Side-chain swaps in an antibody Fv against a bacterial sensory rhodopsin transducer

The target, a sensory rhodopsin transducer: MMVQEGNFTWVVPDGWLPPEGGEGDLINHESLMIMNTGAEQANLVIDIYFDDRPPVKGLAQIVEAERIKAIRLDKPEELGFRIPHATQYALRIRSNVKVIVQYGRMDVRQSNLAYYGTMAYPVN

The starting Fv: VH: EVQLVQSGAEVKKPGESLKISCKGSGYTFTNYWIGWVRQMPGKGLEWMGMIDATDSDIYYSEKFKVQVTISADKSISTAYLQWSSLKASDTAMYYCARTDFNKYFVMDYWGQGTLVTVSS VL: DIVMTQTPLSLSVTPGQPASISCRSSQSLQLGKNNLFVHWYLQKPGQSPQLLIYEGSKRFSGVPDRFSGSGSGTDFTLKISRVEAEDVGVYYCMQTLRAPYTFGQGTKVEIK

Computed backbone of the complex, before any changes:
Amino acid sequence: MMVQEGNFTWVVPDGWLPPEGGEGDLINHESLMIMNTGAEQANLVIDIYFDDRPPVKGLAQIVEAERIKAIRLDKPEELGFRIPHATQYALRIRSNVKVIVQYGRMDVRQSNLAYYGTMAYPVN
Amino acid sequence: EVQLVQSGAEVKKPGESLKISCKGSGYTFTNYWIGWVRQMPGKGLEWMGMIDATDSDIYYSEKFKVQVTISADKSISTAYLQWSSLKASDTAMYYCARTDFNKYFVMDYWGQGTLVTVSS
Amino acid sequence: DIVMTQTPLSLSVTPGQPASISCRSSQSLQLGKNNLFVHWYLQKPGQSPQLLIYEGSKRFSGVPDRFSGSGSGTDFTLKISRVEAEDVGVYYCMQTLRAPYTFGQGTKVEIK
Repeated sequence: MMVQEGNFTWVVPDGWLPPEGGEGDLINHESLMIMNTGAEQANLVIDIYFDDRPPVKGLAQIVEAERIKAIRLDKPEELGFRIPHATQYALRIRSNVKVIVQYGRMDVRQSNLAYYGTMAYPVN
Repeated sequence: EVQLVQSGAEVKKPGESLKISCKGSGYTFTNYWIGWVRQMPGKGLEWMGMIDATDSDIYYSEKFKVQVTISADKSISTAYLQWSSLKASDTAMYYCARTDFNKYFVMDYWGQGTLVTVSS
Repeated sequence: DIVMTQTPLSLSVTPGQPASISCRSSQSLQLGKNNLFVHWYLQKPGQSPQLLIYEGSKRFSGVPDRFSGSGSGTDFTLKISRVEAEDVGVYYCMQTLRAPYTFGQGTKVEIK
């Protein structure tokens, strides 16, 4: 029996997609990383909250059993919505089974190259 | 066994308020969402929005967001669709449907519909 | 909003013959290999809509096996292998990939 690990709801309160920049594999972007350790497919819905406009809700995602998924938040074909660059936003991720969620941002507009990641915040 | 029972038909005048209900039975109400669908006379189906029966979070179609209020009272397994001021263009059949997050928000069981007629 | 376009809008079928209804979306409704965010409903005359096919190809409980759904990407099809008198009504496809969820215009199926 596979262990179901994580939480049903996660938030990333600080998203900010850098302006377009960089080349090749070193381009500005943000990623949402989701891990499903369980035996059942994870069905997720993503809601996007902004500081200056109404939220965009109900973006569907899936992660197969015993798999991970990395979603490029800068690619509307992966996320299902085009997040405006240089705009403050937050994410709520709901799942029908427990998952583990991580977020990352790459900003390579300057030679010091900035990348960071954080676990999303689990909500009970 | 799963049933969604809606309140009865309504005949109203423009400017009046209205709250129609959808009571679920035969399942655990808080494990599902309730969606609302409008069908204008002789027309197709329009998704209006849905509510999470657990925490009352709501997804509205932008078209309907300022026209109606969706709510739920989980203590009596009931969802509501409400107008503060009806217009003649609100004349339609309104359906509620159980919406299953585990099956990509499909609406699997539907209420019988509530006919709302708004005429002066 | 994702636009769902059904063809044909009306269909007259001889009893016992097959029928096919097409639904095309303005953007892909497929995530991964087997995950289709499209569902099919039938509204018989004077009745509420009822679920026939969910997730592109899965038959809902109690739906006869003469109904089948298929498709990928932006193109989806509902097939009835042998149309019966009880199959008359309006068929709708619906997407649930992104809110607002949207229906096709409907396909009215009649017996000729």

The site is mostly β-strand, taking in target residues Asn43 to Asp47, Lys57 to Ile62 and Arg92 to Asn96. Antibody residues carry HC or LC for heavy or light chain, numbered sequentially along each, and unprefixed residues are the target's. The structures and binding effects all come from computation, with nothing measured at the bench.

The first step, HC Phe101Trp, is predicted to strengthen binding greatly and becomes the running best. The phenylalanine in CDR-H3 lies against Asn43 to Val45 and Arg94 to Asn96. Tryptophan keeps all of that except Leu44 and hydrogen bonds to Asn43 through both backbone and side chain. Its indole offers a broad face plus an NH donor, which probably suits this partly polar patch. Elsewhere, LC Ala99 gains a backbone hydrogen bond with Gly58.

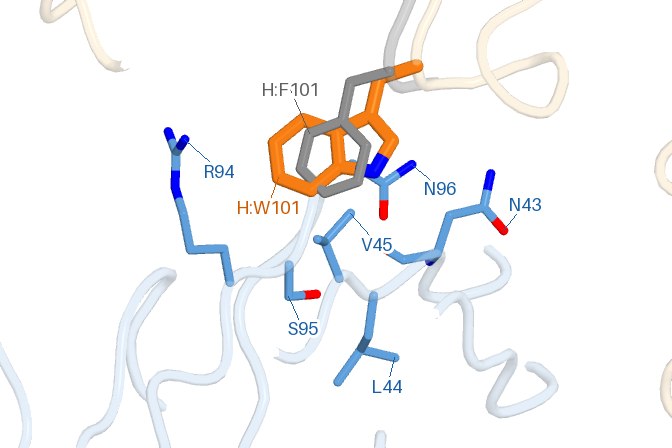
HC Phe101Trp, old side chain gray and new orange, with target residues including Asn43, Val45 and Arg94 in blue. Each close-up shows one of several predicted models, with close polar atoms joined by dashes; the text counts only contacts that most of the models share.

With HC Tyr59Trp the modelled interaction gets much weaker, so tyrosine stays. Both rings reach Val45, Lys57 and Gly58, but tryptophan loses the hydrogen bond to Asp47. Despite some new contacts elsewhere, the HC Asp55 salt bridge to Arg94 and the HC Trp101 bonds to Asn43 also go, suggesting that the larger ring unsettles its surroundings.

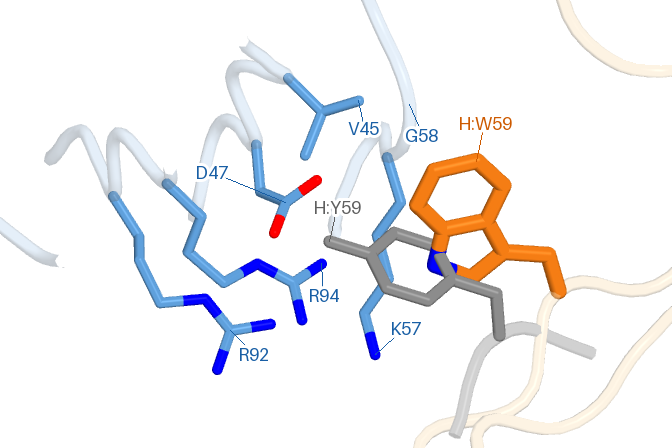
HC Tyr59Trp beside Val45, Asp47, Lys57 and Gly58.

Pairing HC Asp55Tyr with HC Tyr59Leu is predicted to impair binding severely, and neither is kept. The variant cannot be placed reliably, so its contacts are unknown. The new side chains cannot supply the salt bridge to Arg94 or the hydrogen bond to Asp47, and either loss could matter.

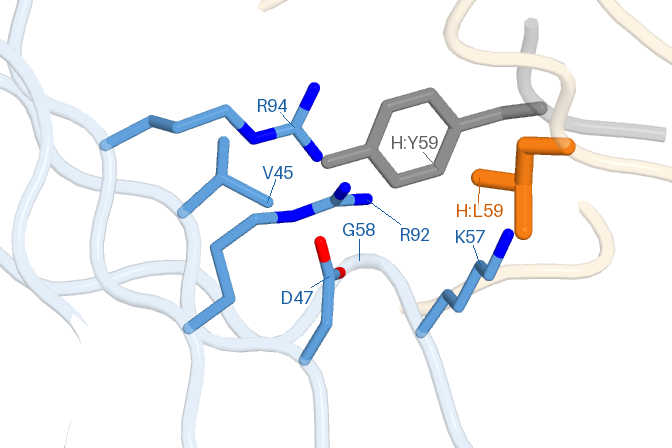
HC Tyr59Leu with Val45, Asp47, Lys57 and Arg94.

HC Thr54Asp together with HC Ile58Thr leaves predicted binding about the same, and the running best stands. HC Thr54 has no stable contact, HC Ile58 only grazes Lys57, and neither replacement engages the target, which likely explains the indifference.

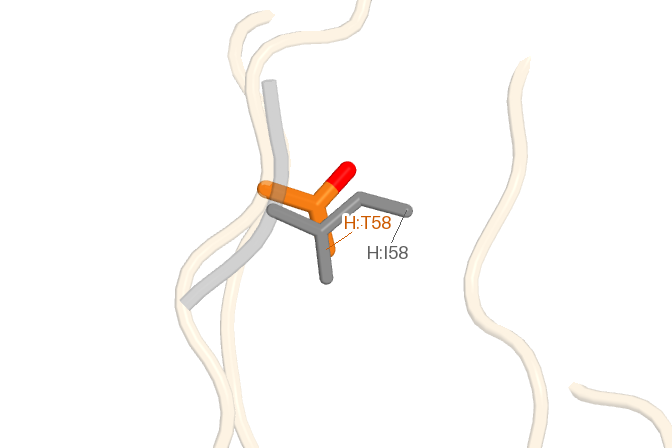
HC Ile58Thr, with no target residue near enough to draw.

LC Ala99Asp is predicted to weaken binding sharply and is dropped. The alanine pairs its backbone with that of Gly58, while the aspartate variant has no trustworthy pose. A carboxylate may be costly to bury so close to the target's main chain, even with Lys57 nearby.

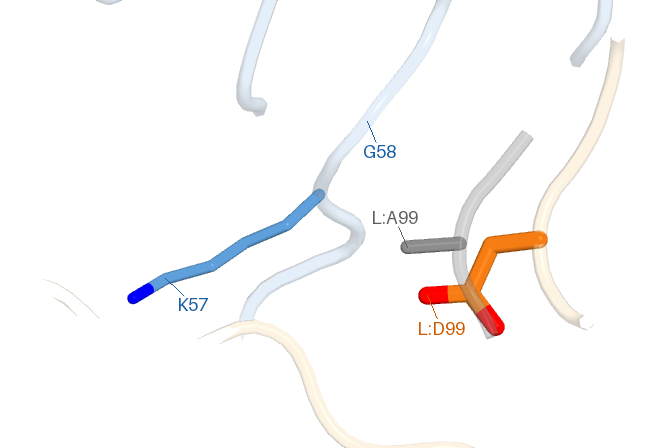
LC Ala99Asp next to Lys57 and Gly58.

The modelled interaction gets far weaker with LC Leu31Trp, so leucine remains. It rests against Ala60 and Gln61, and with tryptophan no dependable binding mode emerges. The indole may simply be too large for this spot.

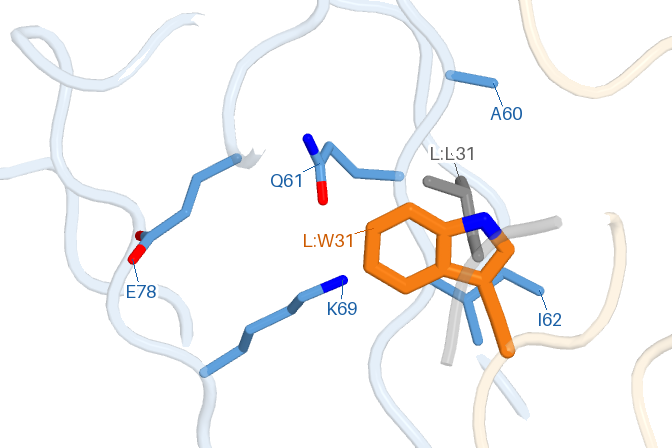
LC Leu31Trp with Ala60, Gln61 and Ile62.

LC Leu97Ile is predicted to improve binding and joins the running best. Both residues make the same backbone hydrogen bond with Ala60, so the contacts do not explain the gain. Possibly the β-branched isoleucine favors the extended backbone needed to pair with a strand.

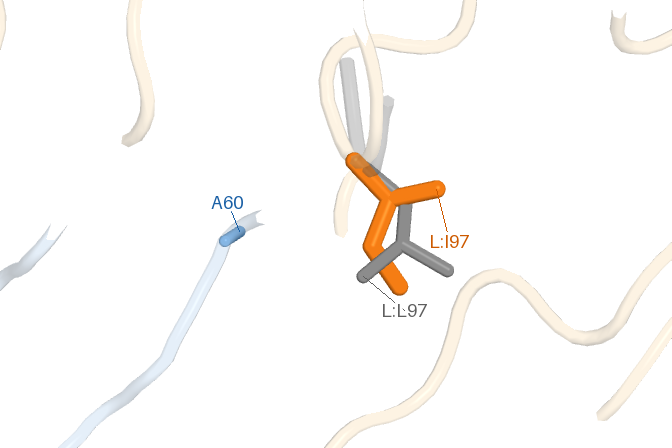
LC Leu97Ile beside Ala60.

Next, HC Tyr59Lys is predicted to weaken binding greatly and is set aside. Lysine could in principle pair with Asp47, but the resulting complex is too uncertain to read. It gives up the ring that lies along Lys57 and Gly58 and brings positive charge near Lys57 and Arg94, both plausible costs.

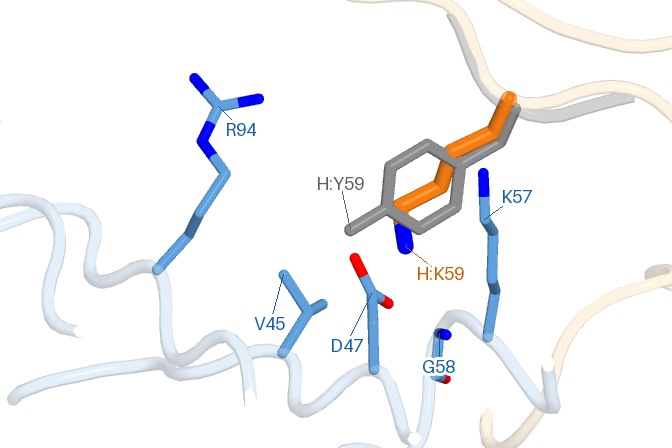
HC Tyr59Lys laid onto the earlier design's pose, with Val45, Asp47, Lys57 and Arg94.

LC Arg98Pro makes the modelled interaction much weaker, and arginine is retained. Arginine leans on Leu59, whereas proline only brushes Gly58 and Leu59. HC Trp101 and HC Tyr104 also lose contacts with Asn43, and HC Asp57 sits near the like-charged Asp47. Proline may distort the stretch of CDR-L3 that pairs with the target, shifting the heavy chain too.

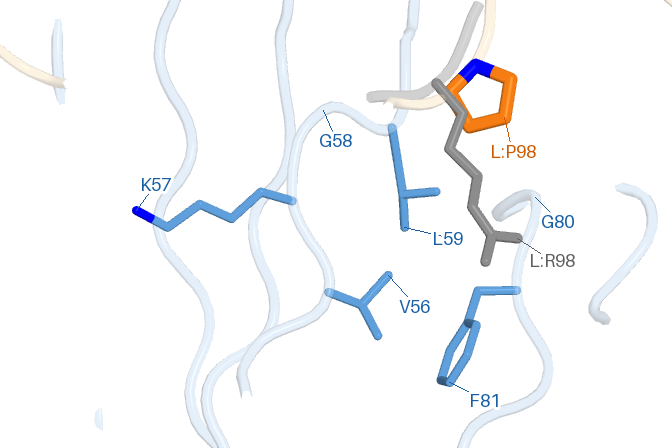
LC Arg98Pro with Gly58, Leu59, Gly80 and Phe81.

Together, LC Thr96Val and LC Ala99Val are predicted to strengthen binding, and both enter the running best. LC Val96 just reaches Ala60, where threonine had no lasting contact. LC Val99 keeps alanine's backbone bond to Lys57, loses the one to Gly58, and now nestles against both residues. Extra nonpolar contact along the strand is a reasonable explanation, though neither swap can be credited alone.

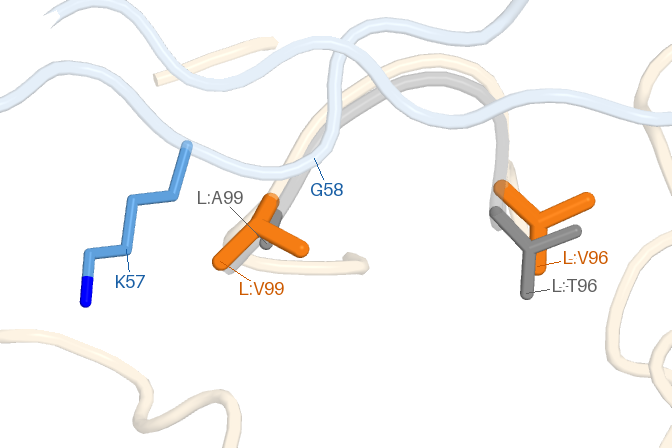
LC Ala99Val and LC Thr96Val, with Lys57 and Gly58.

LC Val99Ile leaves the modelled interaction essentially unchanged, so valine stays. Isoleucine makes the same contacts with Lys57 and Gly58, and its extra carbon apparently finds nothing more to do.

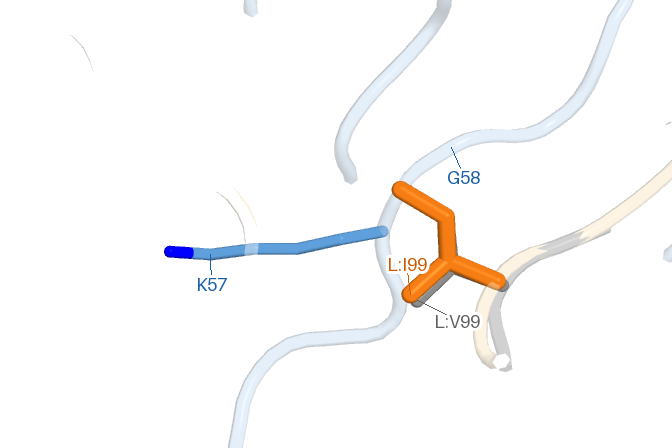
LC Val99Ile beside Lys57 and Gly58.

HC Trp101Leu is predicted to impair binding and is not carried forward. Leucine keeps its backbone bond to Asn43 and the contact with Asn96, but loses the side-chain hydrogen bond and no longer reaches Arg94 or Ser95. With phenylalanine also behind tryptophan, this position seems to reward the indole's size and donor beyond mere hydrophobicity.

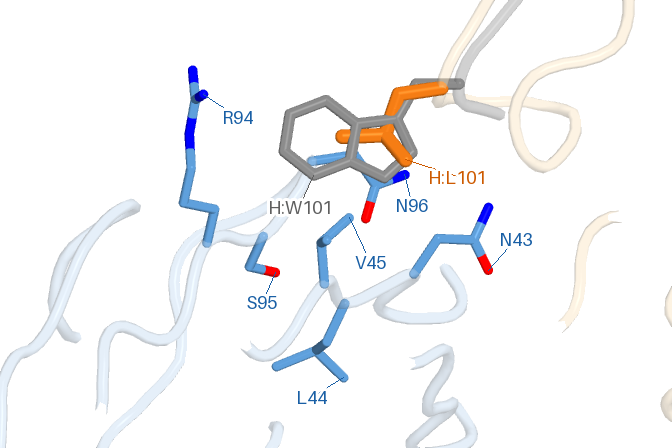
HC Trp101Leu with Asn43, Arg94, Ser95 and Asn96.

When LC Leu31Pro is combined with LC Ile97Leu, the modelled interaction gets weaker and the running best holds. Proline gives up leucine's contacts with Ala60 and Gln61, while LC Leu97 retains the backbone bond to Ala60. The lost contacts may matter, but the second swap undoes an earlier gain, so proline's share is unclear.

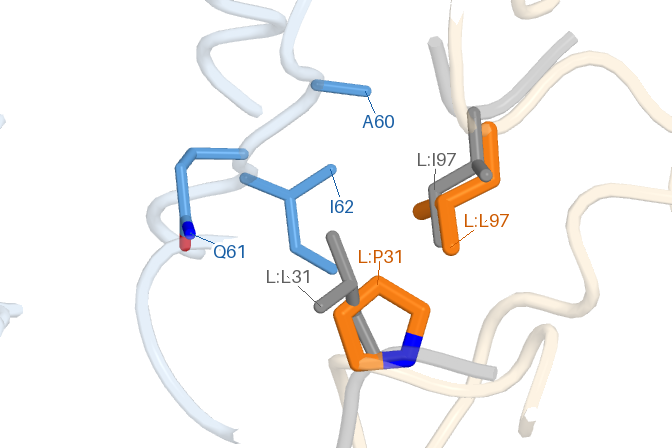
LC Ile97Leu and LC Leu31Pro, with Ala60, Gln61 and Ile62.

Predicted binding stays about level with LC Ile97Phe, and isoleucine is kept. The backbone bond to Ala60 persists and the ring reaches Gly80, but LC Leu31 loses touch with Ala60. The gain and loss may cancel.

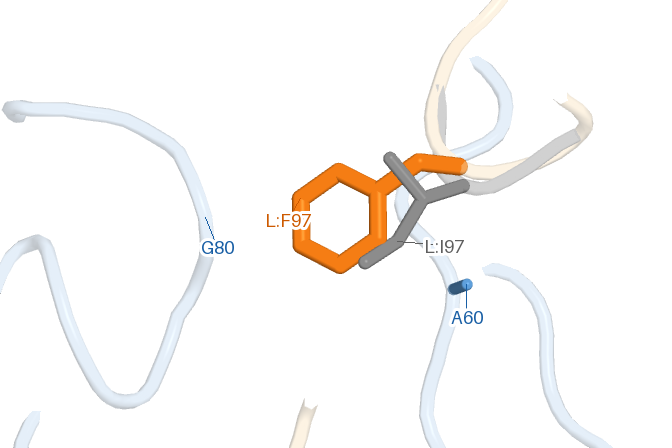
LC Ile97Phe with Ala60 and Gly80.

HC Tyr59Asp plus HC Tyr104Asp is predicted to weaken binding, and both tyrosines stay. HC Asp59 trades contacts with Val45, Asp47, Lys57 and Gly58 for a salt bridge to Arg94, while HC Trp33, HC Asp52 and HC Asp55 all lose that arginine. HC Asp104 hydrogen bonds to Asn43 but gives up Gln41 and Ile62. Competition for Arg94 and lost aromatic surface could each contribute, and this step cannot separate them.

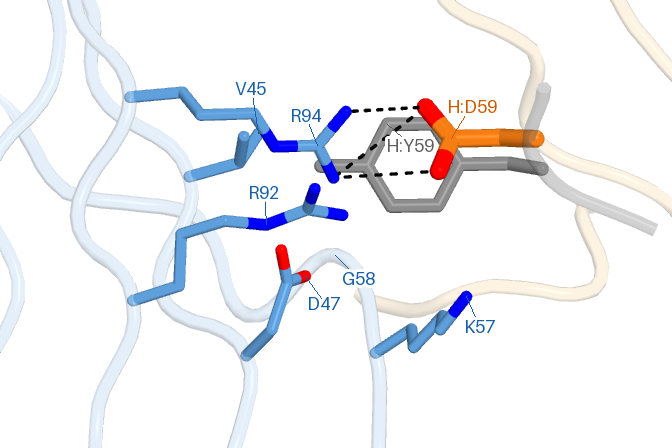
HC Tyr59Asp with Asp47, Lys57, Arg92 and Arg94.

The best design overall carries HC Phe101Trp, LC Thr96Val, LC Leu97Ile and LC Ala99Val. Its interface is confidently modelled, and it is predicted to bind far better than the start.

Its sequence: VH: EVQLVQSGAEVKKPGESLKISCKGSGYTFTNYWIGWVRQMPGKGLEWMGMIDATDSDIYYSEKFKVQVTISADKSISTAYLQWSSLKASDTAMYYCARTDWNKYFVMDYWGQGTLVTVSS VL: DIVMTQTPLSLSVTPGQPASISCRSSQSLQLGKNNLFVHWYLQKPGQSPQLLIYEGSKRFSGVPDRFSGSGSGTDFTLKISRVEAEDVGVYYCMQVIRVPYTFGQGTKVEIK

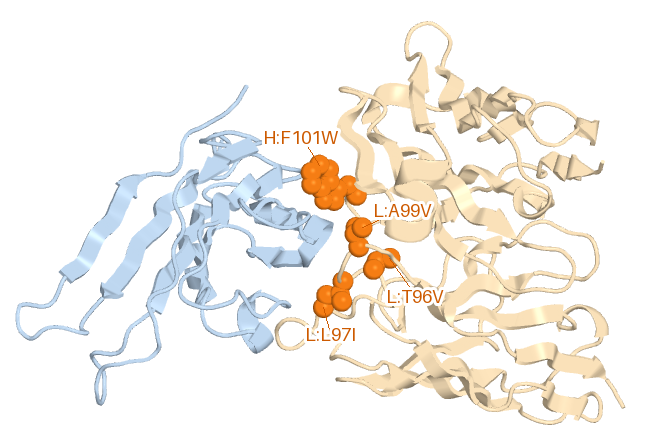
The whole final complex, target pale blue and antibody pale orange, with side chains that differ from the start as orange spheres.

On the heavy chain, the predictions favor aromatics that also hydrogen bond: tryptophan at HC 101, spanning Asn43 and Arg94 to Asn96, and tyrosine at HC 59, reaching Asp47. HC Tyr104 plays a similar part at Gln41, though it is never varied alone. HC Asp52, HC Asp55 and HC Asp57 already surround Arg94, and a further acid may only compete with them.

On the light chain, they favor CDR-L3 backbone pairing with Lys57 and Ala60, carried by nonpolar residues: isoleucine or phenylalanine at LC 97, and valine or isoleucine at LC 99 alongside LC Val96. LC Arg98 against Leu59 and LC Leu31 against Ala60 and Gln61 fare better than their tested replacements. The predictions argue against aspartate at LC 99, proline at LC 98, tryptophan at LC 31, a smaller side chain at HC 101, and giving up the tyrosine at HC 59.